A helical minibinder against a Nitrosomonas DUF1871 protein, edit by edit

Let's begin with a glutamate. It stands on a helix of our target, a DUF1871 family protein from Nitrosomonas, as a negative charge beside a patch of leucines, and both of the main binding helices of our 78-residue minibinder reach it. Every structure and outcome here comes from computation, with nothing measured at the bench.

Here is the target: MNDSRSKILYRDLQEVRKLWNEWDPIGVCTPNNEDEYDSYLESTLLLLKQEATTAEIEDYLIFVIKDQMGFDDYSINKSNPNIFAHKLHDWYQNLKKEDQTYNLLSSFKKL

And here is the starting binder: DEDEDDEEKIARLKKRMESQKKPYAFVYKAAGGSITEKVTEFLGDLLKLYLEVDSDADSSEAREVLAEILSDIRAAAQ

The two are predicted to dock like this:
């Protein structure tokens, strides 16, 4: 099996981790505490890989912060999950664009 | 290559996946409420990443872990 798939998956999970920590809906991220959202990285990436729309991503984010973190309606609204949903969607669209470029370059190298 | 044995790696993976059971169930329902080839492939890639398993060789333990994860996701989605 090709080890590059594992390296790509690890890289993608680390970027999702970074995006969650930037959002930080609980407000607890510090240089010494960057693992608060580590329980959501894989499910977030899977959702994006299923070509979720920004509305579907927002629904997922609201579910997570409400059901898993206990946010009430006021706190949900204040956290601006729509803004984070757009960041995740835009990041993943750019990631797919990079993957298409890589595949094209690999085809040219096969001569 | 690490000194951590396979049982410890499996236990750590299961704990990590259990912490995401409800978020995964949400994603599973959003995808139409069935185990798709895409979900299975993604979880298989995670198993390879976290267990450091050759895809060709260690199929029985990896399949059992995958089956448990999928069963937990399906149950949580009900």

That glutamate is the target's Glu42. The binder's first helix runs past it toward the target's Tyr60 and Phe63, while the second crosses the leucines toward the target's Arg5. At each step a script edits the best design so far, the incumbent, and we compare the two.

We start with Q20M, and this variant is predicted to lose affinity for the target. The binder's Gln20, on the first helix, hydrogen bonds to the target's Glu42 and to the backbone of its Ser39 and Ser43. Methionine still rests against that glutamate, but it has no amide to make those bonds, which probably explains the loss. We keep the starting design.

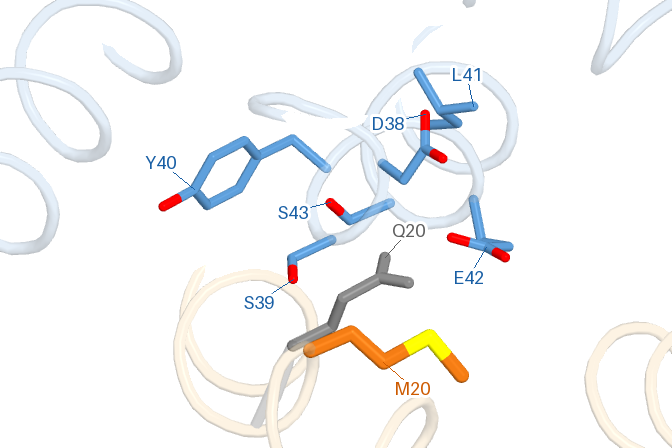
Q20M beside the target's Ser39, Glu42 and Ser43, with the old side chain in gray, the new one in orange and target residues in blue. Only one of the repeated predictions is pictured each time, with dashes for its possible hydrogen bonds; the text follows the consensus of the predictions, so the two can differ.

Carrying Y24W and F42S, the binder is greatly impaired in predicted binding. Its Tyr24, on the first helix, lies on the target's Glu42, Ser43 and Leu46, and its Phe42, on the second, covers the target's Glu42, Leu45, Leu46 and Lys49. The variant has no reliable placement. Serine would leave a greasy patch uncovered and tryptophan might crowd it, but we cannot divide the blame.

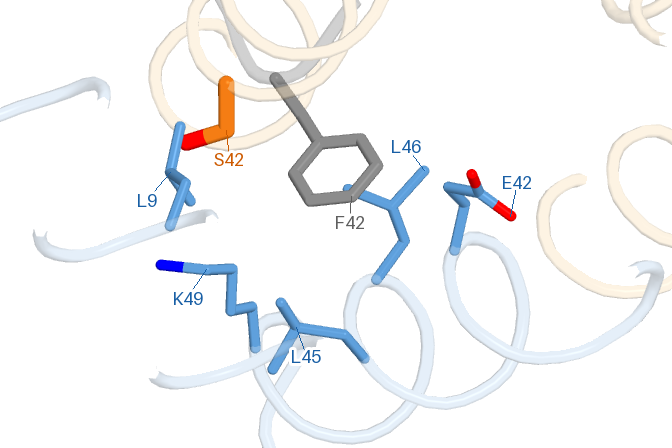
F42S with the target's Leu9, Glu42, Leu45, Leu46 and Lys49.

R16T with P23D, both in the first helix, weakens modelled binding. The binder's Arg16 makes a salt bridge to the target's Glu42 and a hydrogen bond to the backbone of its Asp38, while the binder's Pro23 leans on the target's Tyr40 and Gln68. We get no trustworthy complex to inspect. Threonine lacks arginine's reach and charge, and aspartate seems a poor neighbor for an aromatic ring.

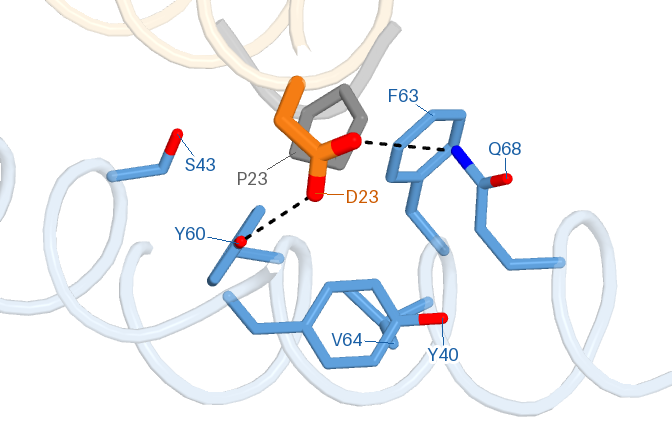
P23D among the target's Tyr40, Tyr60, Phe63 and Gln68.

If F42M and K48M are introduced into the second helix, binding is expected to weaken sharply. The binder gives up its ring over the leucines and a lysine that rests on the target's Met1, and its position becomes uncertain. Methionine is hydrophobic but flexible, so perhaps that patch needs shape as well as grease.

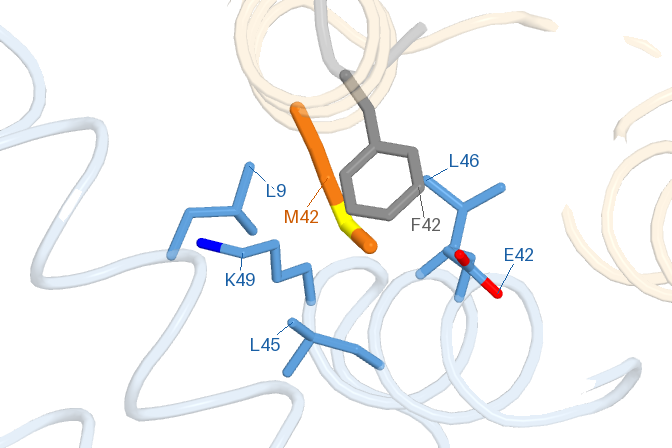
F42M against the target's Glu42, Leu45, Leu46 and Lys49.

The K22Y, K38I, F42I variant is predicted to lose a great deal of affinity, and it finds no dependable fit. In the incumbent, Lys22 on the first helix only grazes the target, and Lys38 on the second hydrogen bonds to the backbone of the target's Lys49. Isoleucine can supply neither that bond nor the flat face of the binder's Phe42, though either is only a possible cause.

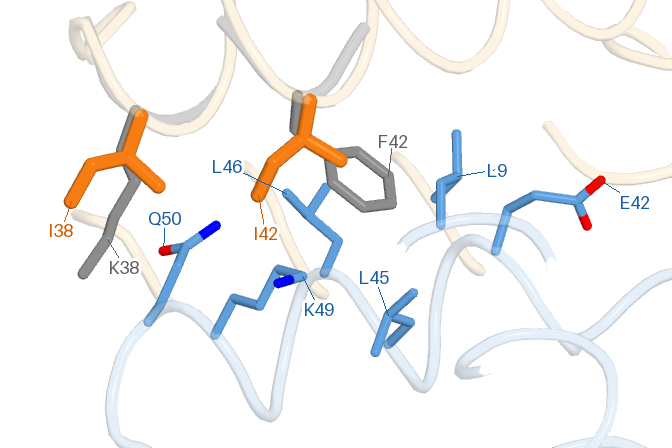
F42I and K38I near the target's Leu45, Leu46, Lys49 and Gln50.

Carrying P23L and S34K, the binder is improved in predicted binding. Its Leu23 keeps proline's contacts with the target's Tyr40 and Gln68 and also reaches Phe63 there. Its Lys34, in the connecting loop, just brushes the target's Gln50, where serine had no steady partner. Meanwhile the binder's Phe42 picks up the target's Leu9, and its Gln20 loses some contacts. A larger hydrophobic side chain beside aromatic rings is the likelier explanation, but the edits arrive together. Both go into the new incumbent.

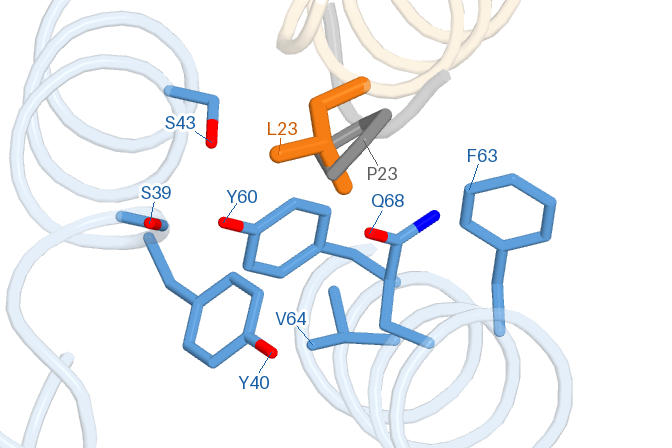
P23L with the target's Tyr40, Phe63, Val64 and Gln68.

I35A, in that same loop, leaves modelled binding about as it is. The binder's isoleucine has no lasting contact, and alanine settles against the target's Gln50 with no evident benefit. The incumbent stays.

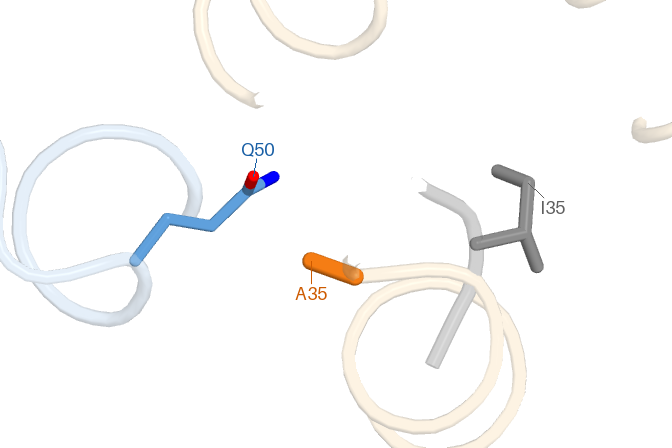
I35A next to the target's Gln50.

If Y24G and E41K are introduced, binding is expected to become much weaker, and the complex is too uncertain to read. Glycine removes the binder's ring from the target's Leu46 and tends to loosen a helix. On the second helix, the binder's Glu41 forms a salt bridge with the target's Arg5, so lysine would turn attraction into repulsion. Either could be costly.

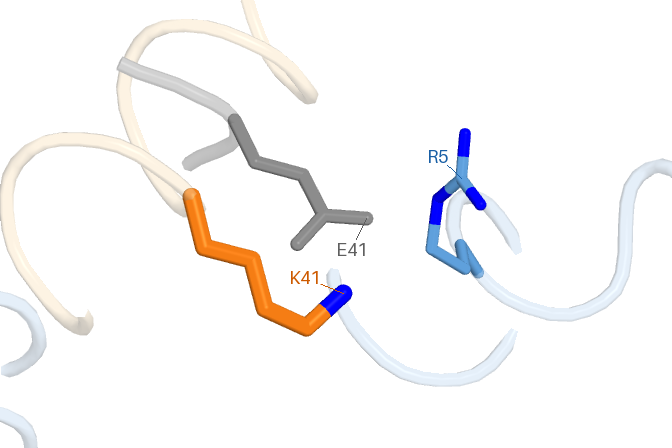
E41K and the target's Arg5, with the variant laid onto the earlier design's pose.

The Q20M, K22D, Y24F variant is predicted to lose affinity. The binder's Phe24 actually touches more than the incumbent's tyrosine, adding the target's Glu42 and Ser43 to Leu46. But methionine again forfeits the hydrogen bond to the target's Ser39 backbone, and aspartate abolishes a salt bridge that the binder's Lys22 now makes with the target's Asp67. The extra packing apparently cannot pay for these polar losses.

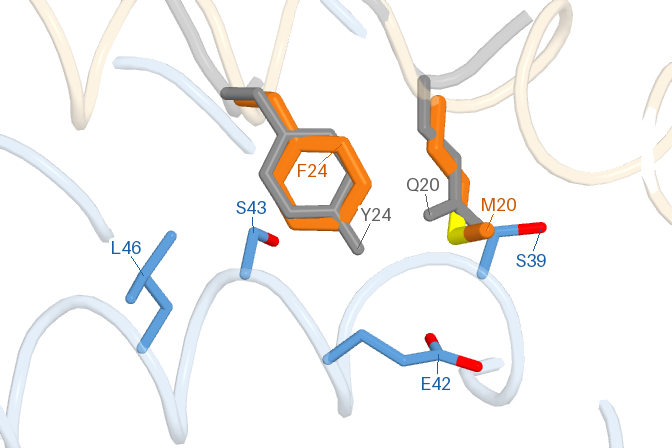
Y24F and Q20M along the target's Ser39, Glu42, Ser43 and Leu46.

Carrying F42L, D45E and L46V, all on the second helix, the binder is severely impaired in predicted binding and has no credible placement. Its Asp45 pairs with the target's Arg5, and glutamate at least preserves that charge. The other edits shrink the binder's Phe42 and its Leu46, which both lie on the target's Leu9 and Glu42. I suspect the hydrophobic center is left underfilled.

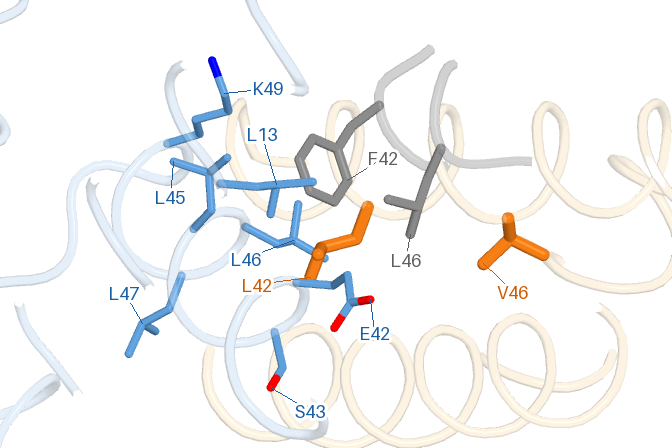
F42L and L46V near the target's Glu42, Leu45 and Leu46, with the variant laid onto the earlier design's pose.

F42Y with D45W weakens modelled binding. The binder's tyrosine retains most of phenylalanine's packing and hydrogen bonds to the backbone of the target's Glu42. Tryptophan lies against the target's Asn2 and Arg5, but aspartate's salt bridge is gone. That lost charge pair may be the cost, although we cannot clear the tyrosine.

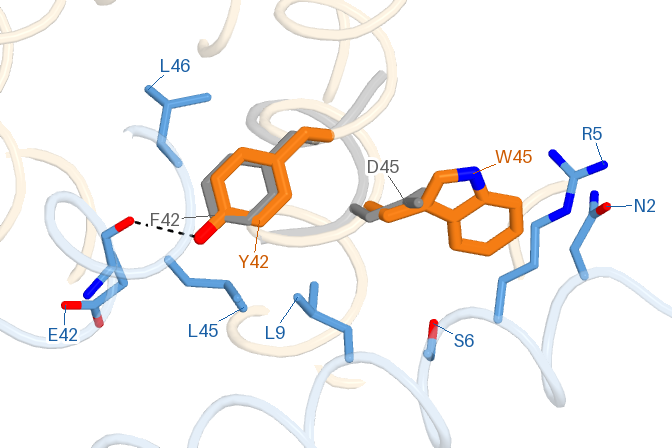
F42Y and D45W with the target's Asn2, Arg5, Leu9, Glu42 and Leu46.

If L46N alone is introduced, binding is expected to weaken. The binder's asparagine still meets the target's Leu9 but lets go of its Glu42, and the binder's nearby Tyr50 loses both its hydrogen bond and its packing with that glutamate. A polar amide seems a poor substitute for leucine on this largely nonpolar surface.

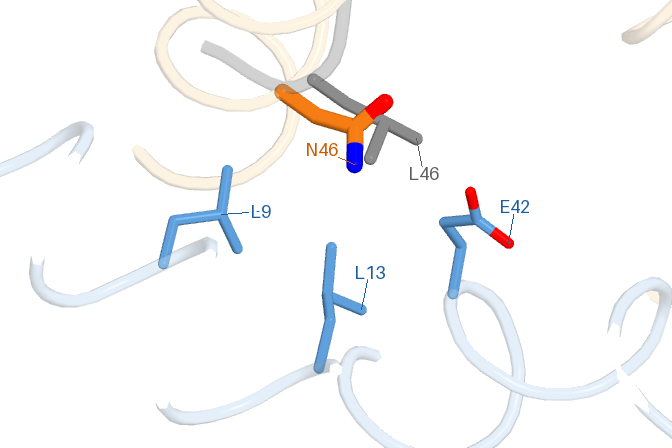
L46N facing the target's Leu9, Leu13 and Glu42.

The F26Y, E41V variant is predicted to keep roughly the incumbent's affinity. On the first helix, the binder's new tyrosine holds the target's Tyr60 and Phe63, though it drops phenylalanine's contact with Asp59. Valine gives up the salt bridge to the target's Arg5 and hardly reaches it. So that bridge looks dispensable, perhaps because the binder's Asp45 serves the same arginine. Neither edit is kept.

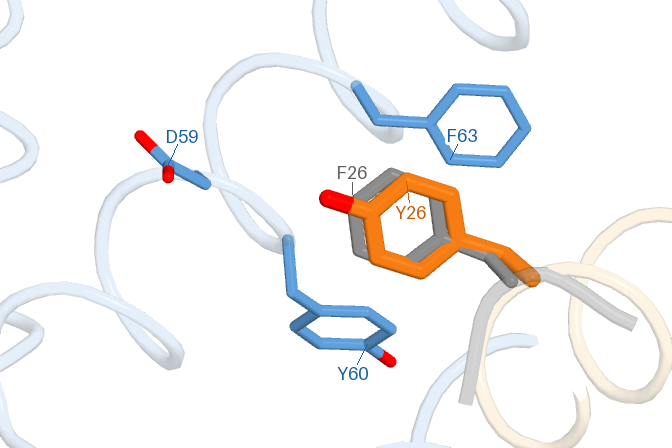
F26Y beside the target's Asp59, Tyr60 and Phe63.

Carrying L23K and F42W, the binder is heavily impaired in predicted binding, with no convincing arrangement on the target. Lysine puts a charge where the binder's Leu23 meets the target's Tyr40, Phe63 and Gln68. Tryptophan is aromatic, but may be too bulky for the space that phenylalanine fills among the leucines.

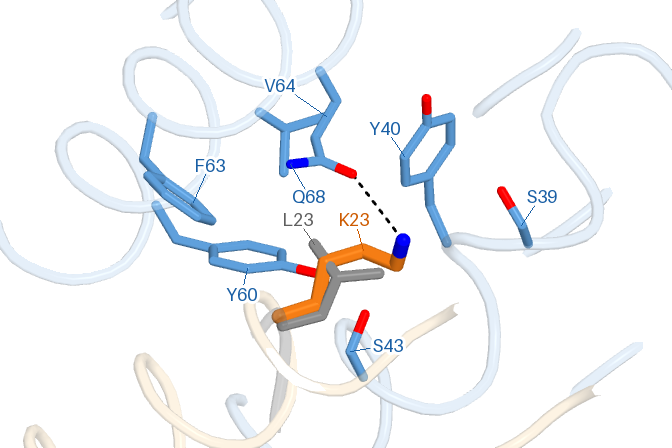
L23K among the target's Tyr40, Phe63, Val64 and Gln68.

A30L, V39T and Y50M together leave modelled binding essentially unchanged. On the binder's first helix, leucine reaches the target's Glu56, which alanine only skims. On the second, threonine keeps valine's contact with the target's Leu46 and turns packing against its Gln50 into a hydrogen bond, while methionine abandons tyrosine's hold on the target's Glu42. Gains and losses may be cancelling, and the incumbent stands.

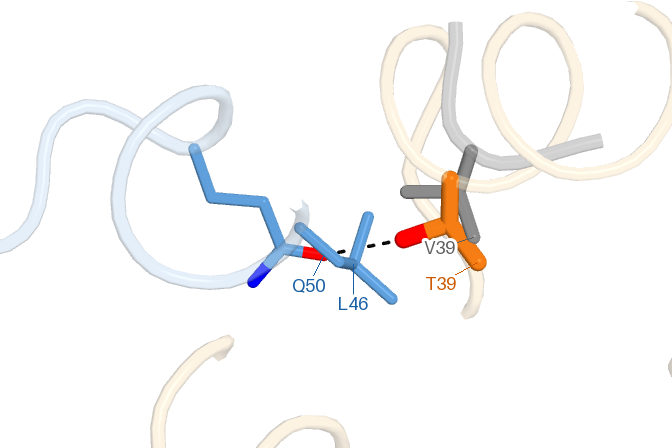
V39T with the target's Leu46 and Gln50.

If D5S, K38A and K48D are introduced, binding is expected to improve greatly. Position 5, in the binder's opening loop, has no steady contact before or after. The binder's Lys38 has no stable partner in this incumbent, and alanine only lightly meets the target's Leu46 and Lys49. The binder's Lys48, however, sits close to the target's Arg5, like charge against like, and aspartate removes that conflict while merely grazing the target's Ser6.

Relief of repulsion is a plausible reason, though no edit is tested alone. Elsewhere the binder's Asp45 gains the target's Leu9, and its Val53 gains a backbone hydrogen bond with the target's Ser6, while a few contacts lapse, including the binder's Tyr50 bond to the target's Glu42. All three edits are carried forward.

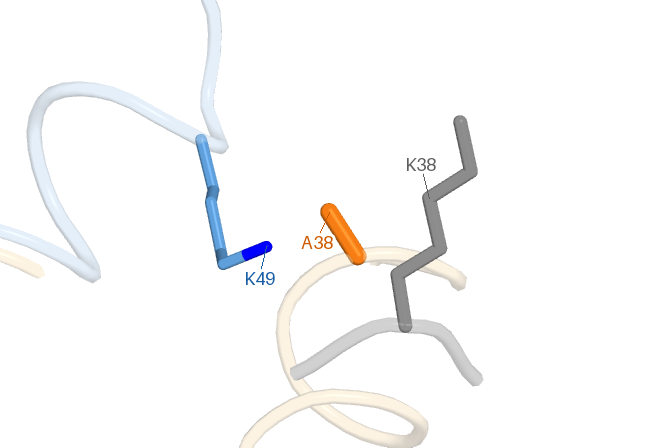
K38A alongside the target's Lys49.

The V39T variant, now a single edit on this new incumbent, is predicted to gain affinity. The binder's valine here only rests on the target's Gln50. Threonine, with nearly the same shape, hydrogen bonds to that glutamine and lies against the target's Leu46. The binder's Ala38 also closes on the glutamine, although its Val27 leaves the target's Tyr60. A methyl and a hydroxyl seem well matched to this border between nonpolar and polar surface, and we keep the edit.

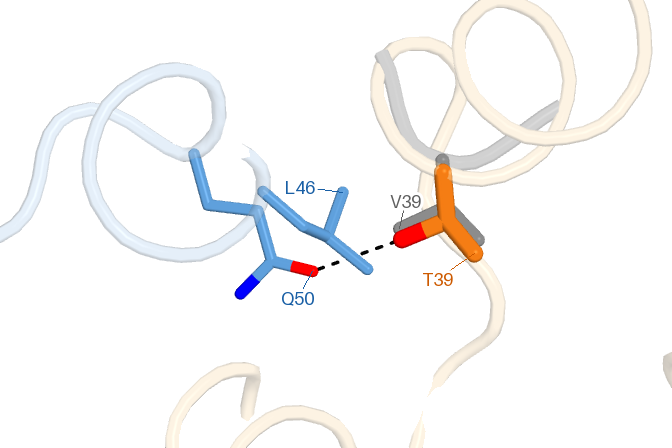
V39T between the target's Leu46 and Gln50.

Carrying F26M, T39S and F42A, the binder is much impaired in predicted binding. Its Met26 keeps the same partners as phenylalanine. Its Ser39 still hydrogen bonds to the target's Gln50, but trades the target's Leu46 for Lys49. Its Ala42 touches only that lysine, deserting the target's Leu9, Glu42, Leu45 and Leu46. That emptied patch is the most likely cause.

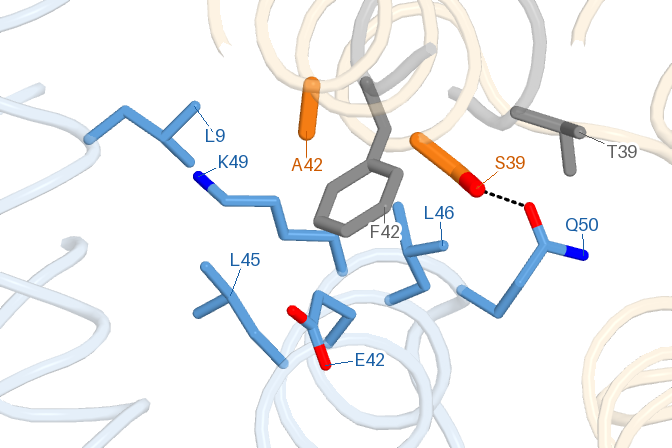
F42A and T39S with the target's Leu9, Leu45, Leu46, Lys49 and Gln50.

A30L with I35A weakens modelled binding by a wide margin, although each appeared in a neutral variant of an earlier incumbent. The binder's Leu30 only skims the target's Leu47, Glu56 and Tyr60, and position 35 has no steady contact either way. Elsewhere some contacts form and others vanish, including the backbone bond between the binder's Val53 and the target's Ser6. These changes don't readily explain so large a drop.

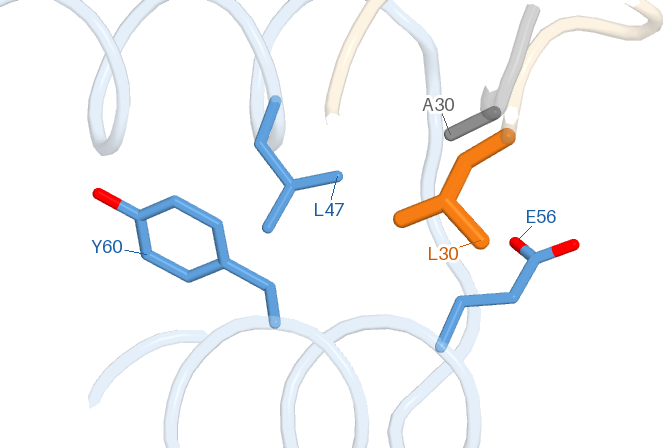
A30L near the target's Leu47, Glu56 and Tyr60.

The best design, then, carries D5S, P23L, S34K, K38A, V39T and K48D. It is predicted to bind far better than the start, with a confidently modelled interface.

Here is its sequence: DEDESDEEKIARLKKRMESQKKLYAFVYKAAGGKITEATTEFLGDLLDLYLEVDSDADSSEAREVLAEILSDIRAAAQ

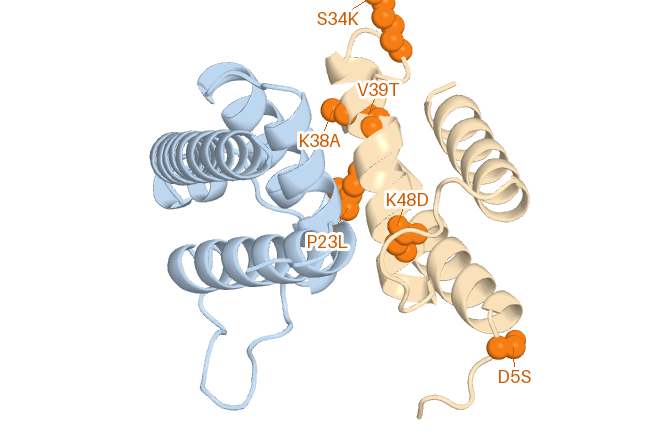
The whole final complex, with the target in pale blue, the binder in pale orange and the side chains that differ from the start as orange spheres.

So what does this target want? The predictions favor a hydrophobic center, with the binder's Phe42 over the target's Leu9, Leu45 and Leu46, supported by the binder's Leu46 and Tyr24. Every variant replacing that phenylalanine fares worse, though each carries other edits too. Along the first helix they favor leucine at 23 by the target's Tyr40, valine at 27 on its leucines, and a ring at 26 against its Tyr60 and Phe63.

Around that center, they favor matched polar groups: the binder's Arg16 for the target's Glu42, Gln20 for the Ser39 backbone, Lys22 for Asp67, Thr39 for Gln50, and Asp45 for Arg5. The clearest things to avoid are methionine at binder position 20 and asparagine at 46. With less certainty, the predictions also argue against a charge at 23, a resized side chain at 42, and a lysine at 41 or 48 facing the target's Arg5.